Client: The target is an AMP-binding enzyme from Burkholderiaceae, possibly a single domain of it: MIKASGYRISPFEVEEACCRHPAVEAAGVIGVVDAERGSRVKAYIVLAGGFNANAETADSIRQFVRDAHSQFGYPKVIEFLDELPSSQSGKVDRKALRERRPVTEF

The starting design is a 78-residue minibinder: ESPREFIERLLRMIMRRMEAQIRRGEADPRVFRRSRRKLEFYLEWGREKGIDMREWERMVEDILERYKRALRRKGYNY

In silico complex, binder last:
């Protein structure tokens, strides 16, 4: 569970919500501490074909999750990847995601 | 942007992608299943918001059938 702004947020549920957006092929969600000492939801997104890894696409995904899932449990931070790290079971390896250094965040 | 406009934009985005794949001979069963799930979600979401989705339902039915035909042309059982 991710604790953000006093709410308990399921990474799995946020991942599922992201994957309902047209641009999203796959999603991995973690909690991160930002420079303002808050805990925030971060989504790593693999884009479906035909979409660009830019601020406009990130904003669309963010707004979709906010509107379709939760006004509190939506990704404040988005980073695009070519692929997600997978565990031996084929699930998203969130530990690997937590250990990554940010590259380009939206 | 209103909820109606947002939902309609999402529907158009995924239908346009599917259309392009049909034209390019790039139909794929995994994309079909994911796209169908997304389209069905958007239709239901629109109905829950009180939007008349009947025209969109017809358009979604059409693109899904056309996509299935494209899959069958590639040898898949659909």
């Amino acid at each position: 569970m991710i604790k953000a702004s006093g709410y308990r947020i399921s990474p799995f549920e946020v991942e599922e919500a992201c994957c309902r957006h047209p641009a999203v092929e796959a999603a991995g969600v973690i909690g991160v501490v930002d420079a303002e000492r808050g805990s925030r939801v971060k989504a790593y997104i693999v884009l479906a074909g035909g979409f660009n890894a830019n601020a406009e696409t990130a904003d669309s995904i963010r707004q979709f999750v906010r509107d379709a899932h939760s006004q509190f449990g939506y990704p404040k931070v988005i980073e695009f990847l070519d692929e997600l790290p997978s565990s031996q079971s084929g699930k998203v390896d969130r530990k690997a995601l937590r250990e990554r250094r940010p590259v380009t965040e939206f | 942007e209103s909820p109606r406009e947002f939902i309609e934009r999402l529907l158009r985005m995924i239908m346009r992608r599917m259309e392009a794949q049909i034209r390019r001979g790039e139909a794929d069963p995994r994309v079909f299943r994911r796209s169908r799930r997304k389209l069905e979600f958007y239709l239901e979401w629109g109905r829950e918001k009180g939007i008349d989705m009947r025209e969109w339902e017809r358009m979604v039915e059409d693109i899904l059938e056309r996509y299935k035909r494209a899959l069958r042309r590639k040898g898949y059982n659909y």

Consultant: Every structure and outcome here is a computed prediction rather than a measurement.

Client: The first candidate is p.Phe41Gln, in the binder's second helix. How does it fare?

Consultant: It ranks lower than the starting design, which stays in place. The substitution trades an aromatic ring for a polar amide. Neither version can be placed reliably on the target, so contacts cannot explain the drop.

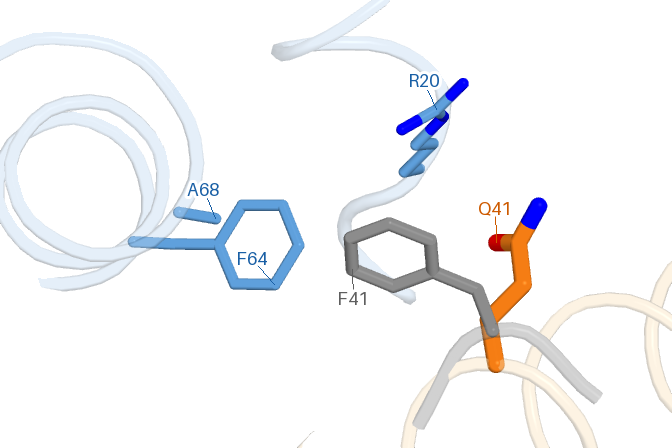
The binder's p.Phe41Gln substitution, with the old side chain in gray, the new one in orange, and target residues Arg20, Phe64 and Ala68 in blue. These views use one predicted model apiece and draw its polar contacts as dashes; the text counts only contacts that most of the models share.

Client: What about p.Glu57Arg, in the third helix?

Consultant: That is predicted to be neutral, and it is not kept. The charge at this position flips from negative to positive, but the binder's placement remains uncertain, leaving no contacts to interpret.

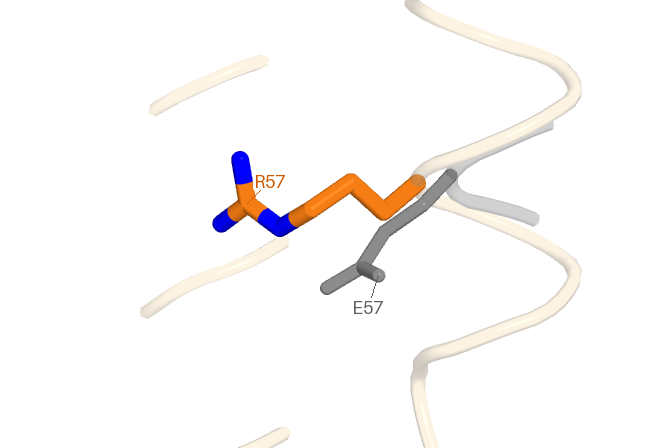
The binder's p.Glu57Arg substitution, with no target residue near enough to be drawn.

Client: And p.Ile14Leu, in the first helix?

Consultant: This candidate is far more likely to bind, by the model, and becomes the best design so far. The binder now takes up a well-defined position, with its Leu14 resting against Pro22 in a target loop. Isoleucine and leucine are equal in size and both hydrophobic, but leucine branches one carbon farther from the backbone and is more at home in a helix. It may fit the proline ring better, steady the helix, or both. Without a reliable placement for the isoleucine version, these remain inferences.

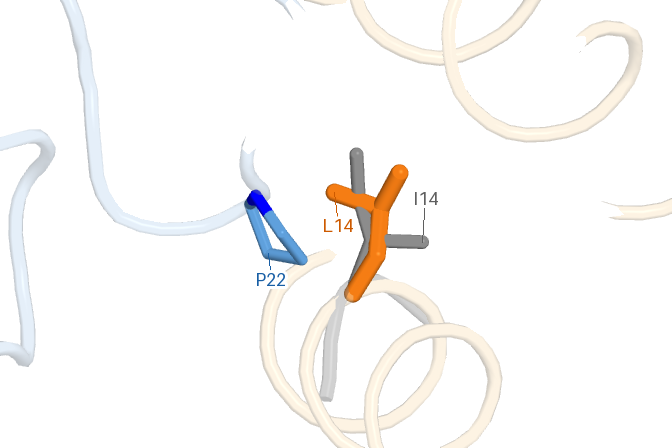
The binder's p.Ile14Leu substitution beside target Pro22.

Client: With Leu14 carried forward, what does p.Phe6Arg do?

Consultant: It is predicted to be strongly deleterious and is dropped. Phe6, in the binder's first helix, lies against Gln63 and Phe64 on a target helix. With arginine there, the model no longer settles on a binding arrangement. A flexible, charged side chain is probably a poor replacement for a flat, nonpolar ring next to the target's own phenylalanine.

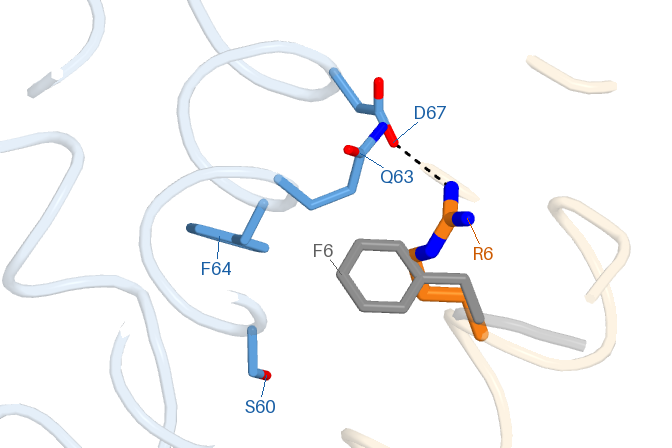
The binder's p.Phe6Arg substitution with target Ser60, Gln63, Phe64 and Asp67.

Client: How does p.Pro3Leu compare, near the start of that same binder helix?

Consultant: It is superior by the score and joins Leu14 in the best design so far. Neither proline nor leucine makes a lasting contact with the target here. The interface changes elsewhere: binder Arg34 gains a salt bridge to target Glu25 and gives up a hydrogen bond to the backbone of target Val24. Replacing a rigid proline may alter how the first helix begins and how the bundle sits, but no direct contact accounts for the gain.

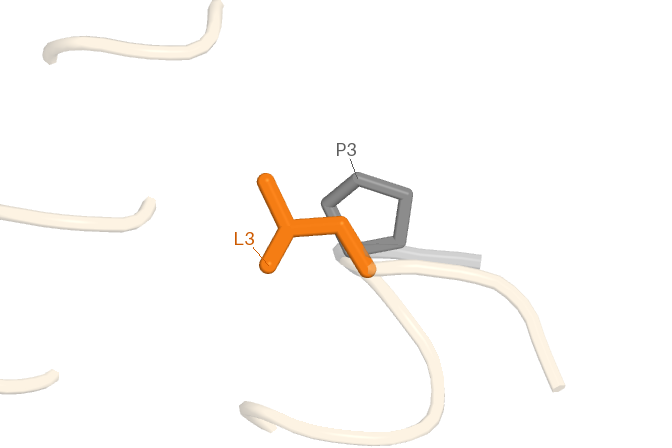
The binder's p.Pro3Leu substitution, with no target residue close enough to show.

Client: What happens with p.Tyr42Ala, in the second helix?

Consultant: The candidate ranks far lower, so tyrosine stays. Binder Tyr42 hydrogen-bonds to the backbone of target Arg20 and nestles against the target's Arg20, Pro22 and Phe64. Alanine holds none of these contacts, and binder Met13 also loses touch with target Pro22. New contacts from binder Phe6 to target Ser60 and from binder Lys38 to target Pro22 do not make up the difference. The tyrosine appears to bridge the target's loop and the neighboring helices, a span that a methyl group cannot cover.

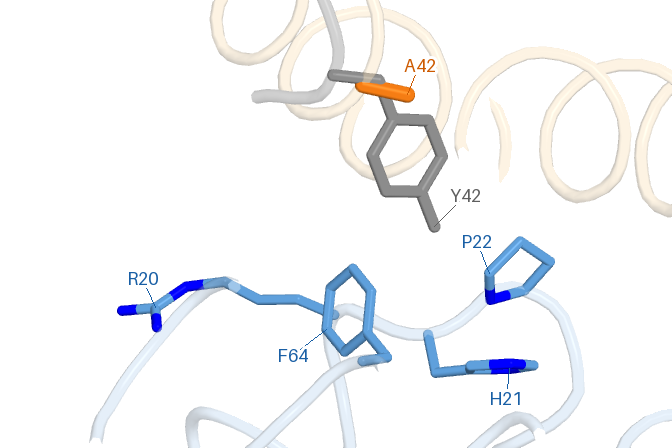
The binder's p.Tyr42Ala substitution with target Arg20, His21, Pro22 and Phe64.

Client: And p.Tyr42Glu at the same position?

Consultant: It is inferior by the score to the best design so far and is not kept. Glutamate still reaches target Pro22, but the hydrogen bond and the packing against target Arg20 and Phe64 are gone. Binder Met13 again leaves target Pro22. The remaining contact may be why the penalty is smaller than with alanine. Although the target's Arg20 is nearby, no salt bridge appears, so placing opposite charges close together does not guarantee that they pair.

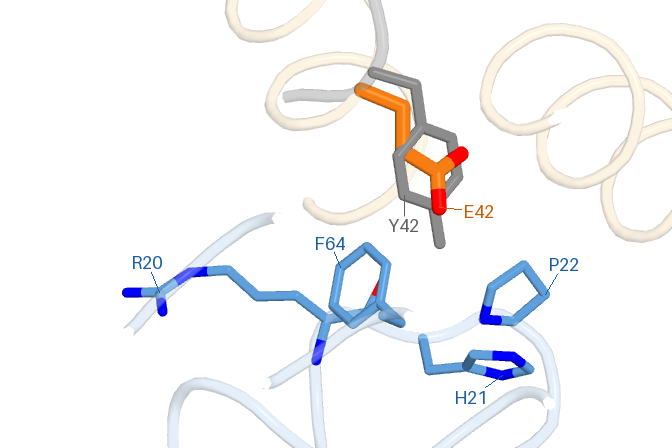
The binder's p.Tyr42Glu substitution with target Arg20, His21, Pro22 and Phe64.

Client: One helical turn earlier, what is the effect of p.Lys38Leu?

Consultant: By the model, binding becomes much less likely, and lysine is retained. Binder Lys38 lies along target Arg20 and His21 and hydrogen-bonds to the backbone of target His21 and Val24. Leucine keeps only the contact with Arg20, and the salt bridge between binder Arg34 and target Glu25 disappears too. Lysine seems to do two jobs here, with its carbon chain providing packing and its amino group engaging the loop's backbone oxygens. Leucine can offer only the packing.

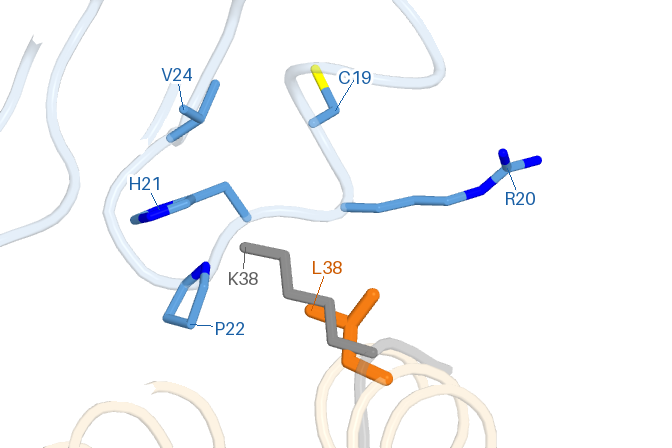
The binder's p.Lys38Leu substitution with target Cys19, Arg20, His21, Pro22 and Val24.

Client: How about the combination p.Arg30His + p.Arg37Glu + p.Lys74Arg?

Consultant: Together they are predicted to be beneficial, and all three enter the best design so far. In the binder's second helix, Arg30 has no stable partner on the target, whereas His30 hydrogen-bonds to Glu25 on a target strand. Binder position 37, in the same helix, and position 74, in the third, make no persistent target contact before or after. Histidine can donate a hydrogen bond to a carboxylate, which makes it a plausible contributor. Because the substitutions arrive together, however, none can be given the credit alone.

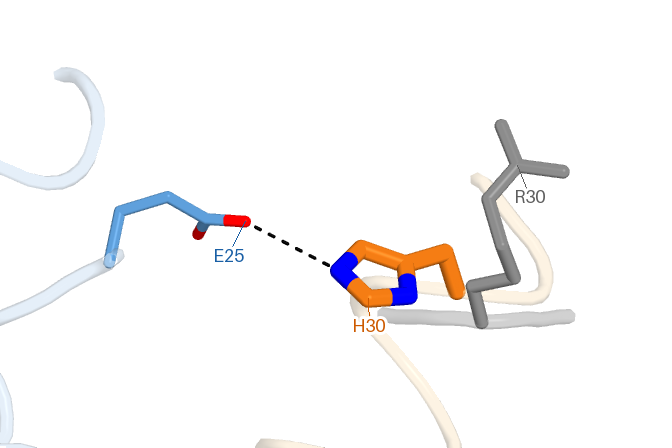
The binder's p.Arg30His substitution beside target Glu25.

Client: On this updated background, how does p.Tyr42Glu fare?

Consultant: It ranks lower here as well, and tyrosine stays. Glutamate only grazes target Arg20, Pro22 and Phe64, where tyrosine sits snugly and bonds to the Arg20 backbone. Seeing the loss on both backgrounds supports the inference that this spot needs the ring's broad surface, its hydrogen bond, or both.

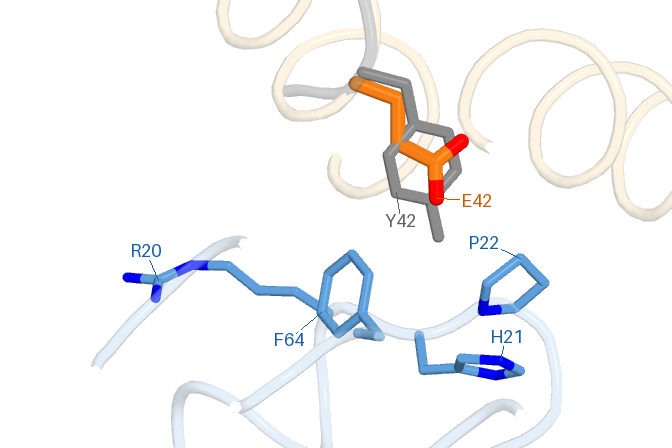
The p.Tyr42Glu substitution in the updated binder, with target Arg20, His21, Pro22 and Phe64.

Client: Back in the first helix, what does p.Phe6Leu give?

Consultant: A candidate that is far inferior by the score, and it is set aside. Leucine touches target Asp67 in place of the target's Gln63 and Phe64, which phenylalanine covers. Hydrophobic character alone therefore seems insufficient, and the ring's size and flat shape probably matter.

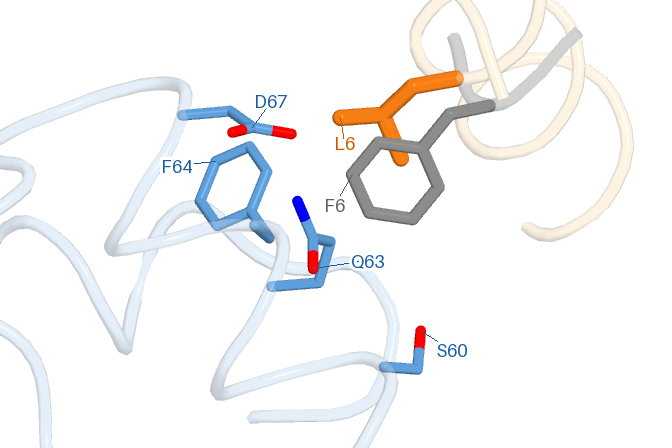
The binder's p.Phe6Leu substitution with target Ser60, Gln63, Phe64 and Asp67.

Client: And p.Phe6Asn?

Consultant: That is also predicted to be strongly deleterious, so the binder keeps Phe6. Asparagine forms a hydrogen bond to target Asp67 but loses the packing against target Gln63 and Phe64. The new polar contact apparently cannot repay that loss. Charged, aliphatic and small polar replacements all do much worse, which points to a preference for the aromatic ring.

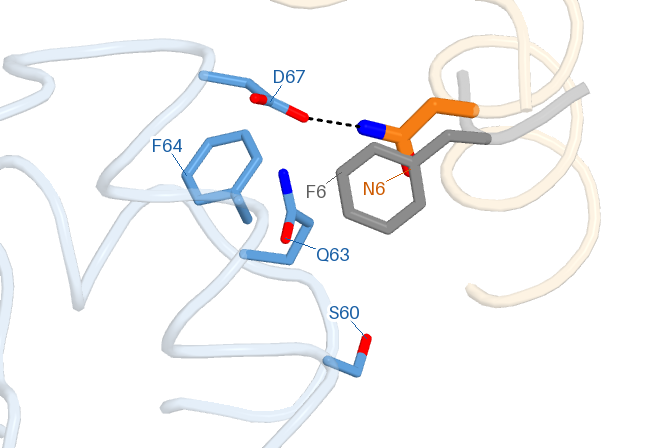
The binder's p.Phe6Asn substitution with target Ser60, Gln63, Phe64 and Asp67.

Client: What about p.Arg9Leu, a turn farther along?

Consultant: This one is less likely to bind, by the model, and is not adopted. Binder Arg9 only brushes target Ser60, and leucine has no consistent contact with the target. So faint an interaction explains little. Arginine may simply suit a partly exposed position better than a greasy side chain does.

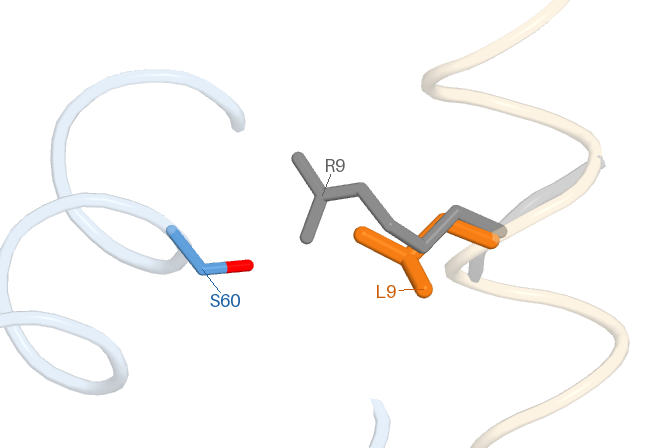
The binder's p.Arg9Leu substitution near target Ser60.

Client: How does p.Arg9Gly compare with the best design so far?

Consultant: It ranks lower, and arginine remains. Glycine makes no lasting target contact, and the design falls back even though binder Lys38 gains a hydrogen bond to the backbone of target Cys19. Glycine tends to loosen helices, but helix-friendly leucine also loses here, so that cannot be the whole reason. Arginine's charge or length may help in a way the contacts do not reveal.

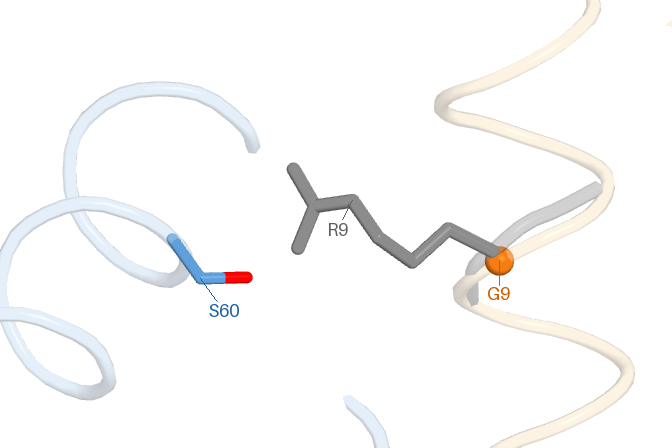
The binder's p.Arg9Gly substitution near target Ser60.

Client: And next door, p.Leu10Ile?

Consultant: The predicted effect is strongly deleterious, so leucine stays. Binder Leu10 fits against target His21, Pro22 and Phe64, while the isoleucine version cannot be positioned with any confidence. This mirrors binder position 14, where leucine is also far superior to its isomer by the score. Branching right beside the backbone may disturb the helix or its close fit around the target's proline.

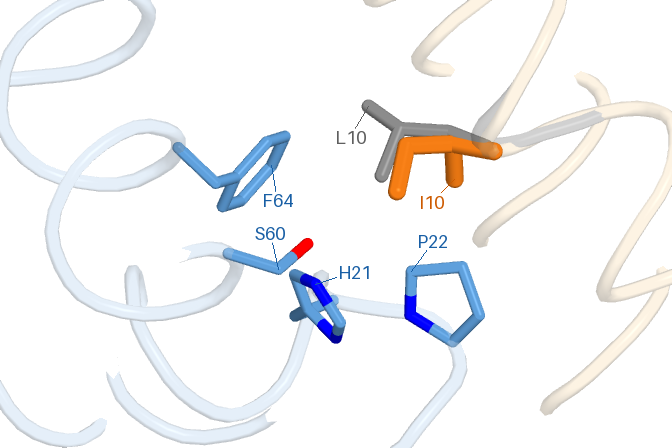
The binder's p.Leu10Ile variant laid onto the earlier design's pose, with target His21, Pro22, Ser60 and Phe64.

Client: What does p.Arg17Ala do, farther down the first helix?

Consultant: It ranks higher and is carried forward. Binder Arg17 hydrogen-bonds to the backbone of target Gly49, whereas alanine sits against Phe51 in a target loop. Binder Leu10 also loses its contact with target His21, yet the balance is favorable. A small, helix-favoring side chain may let the binder settle against the aromatic ring without the cost of holding a long, flexible arginine in place.

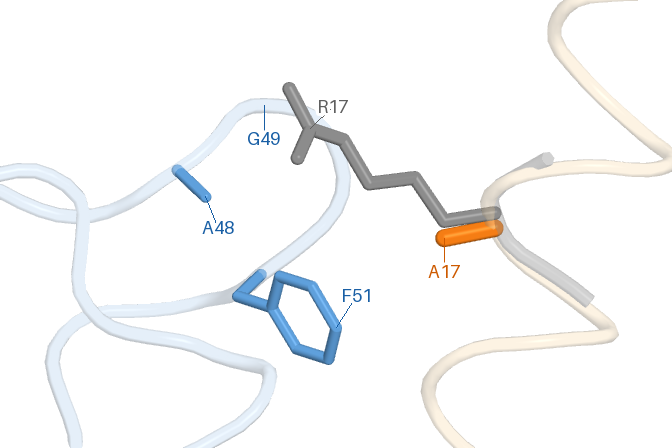
The binder's p.Arg17Ala substitution with target Ala48, Gly49 and Phe51.

Client: Which design is best overall?

Consultant: That last candidate, which carries p.Pro3Leu + p.Ile14Leu + p.Arg17Ala + p.Arg30His + p.Arg37Glu + p.Lys74Arg. It ranks far higher than the starting design, and its interface is predicted with confidence.

Its sequence is: ESLREFIERLLRMLMRAMEAQIRRGEADPHVFRRSREKLEFYLEWGREKGIDMREWERMVEDILERYKRALRRRGYNY

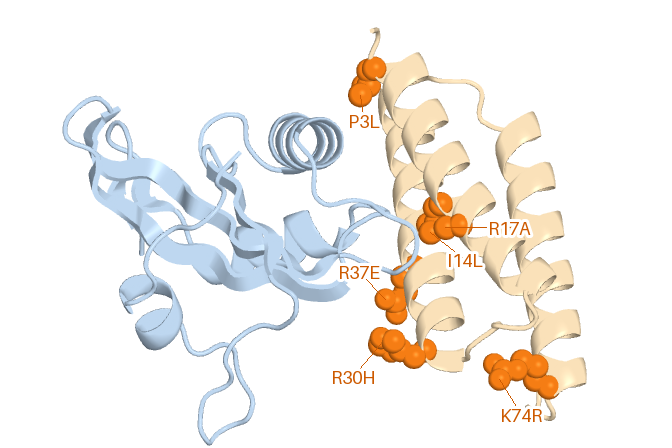
The whole final complex, with the target in pale blue, the binder in pale orange, and side chains that differ from the start as orange spheres.

Client: So what does this target want from a binder?

Consultant: The predictions favor a closely fitted nonpolar face around the target's Pro22 and Phe64. On the binder's first helix, that means an aromatic Phe6 against target Gln63 and Phe64, and leucine at positions 10 and 14 against target Pro22. Binder Met13 spans target Pro22 and Phe51, and a small Ala17 also meets that phenylalanine.

On the second helix, they favor side chains that combine packing with hydrogen bonds to the target's backbone: binder Tyr42 at target Arg20, and binder Lys38 at target His21 and Val24. In the final model, binder His30 bonds to target Glu25, and binder Arg34 to the backbone of target Val24 and Glu25. The binder's Phe41 and Trp45 add aromatic cover over target Phe64 and Ala68. The roles of binder Met13, His30, Arg34 and Trp45 rest on modelled contacts, since none is changed on its own.

The predictions disfavor removing the binder's rings at positions 6, 41 and 42, putting isoleucine at 10 or 14, swapping Lys38 for leucine, and replacing Arg9 with leucine or glycine. Above all, they favor preserving a close fit: a hydrogen bond gained at position 6 does not offset lost packing, while one given up for a nonpolar contact at position 17 leaves the design ranked higher.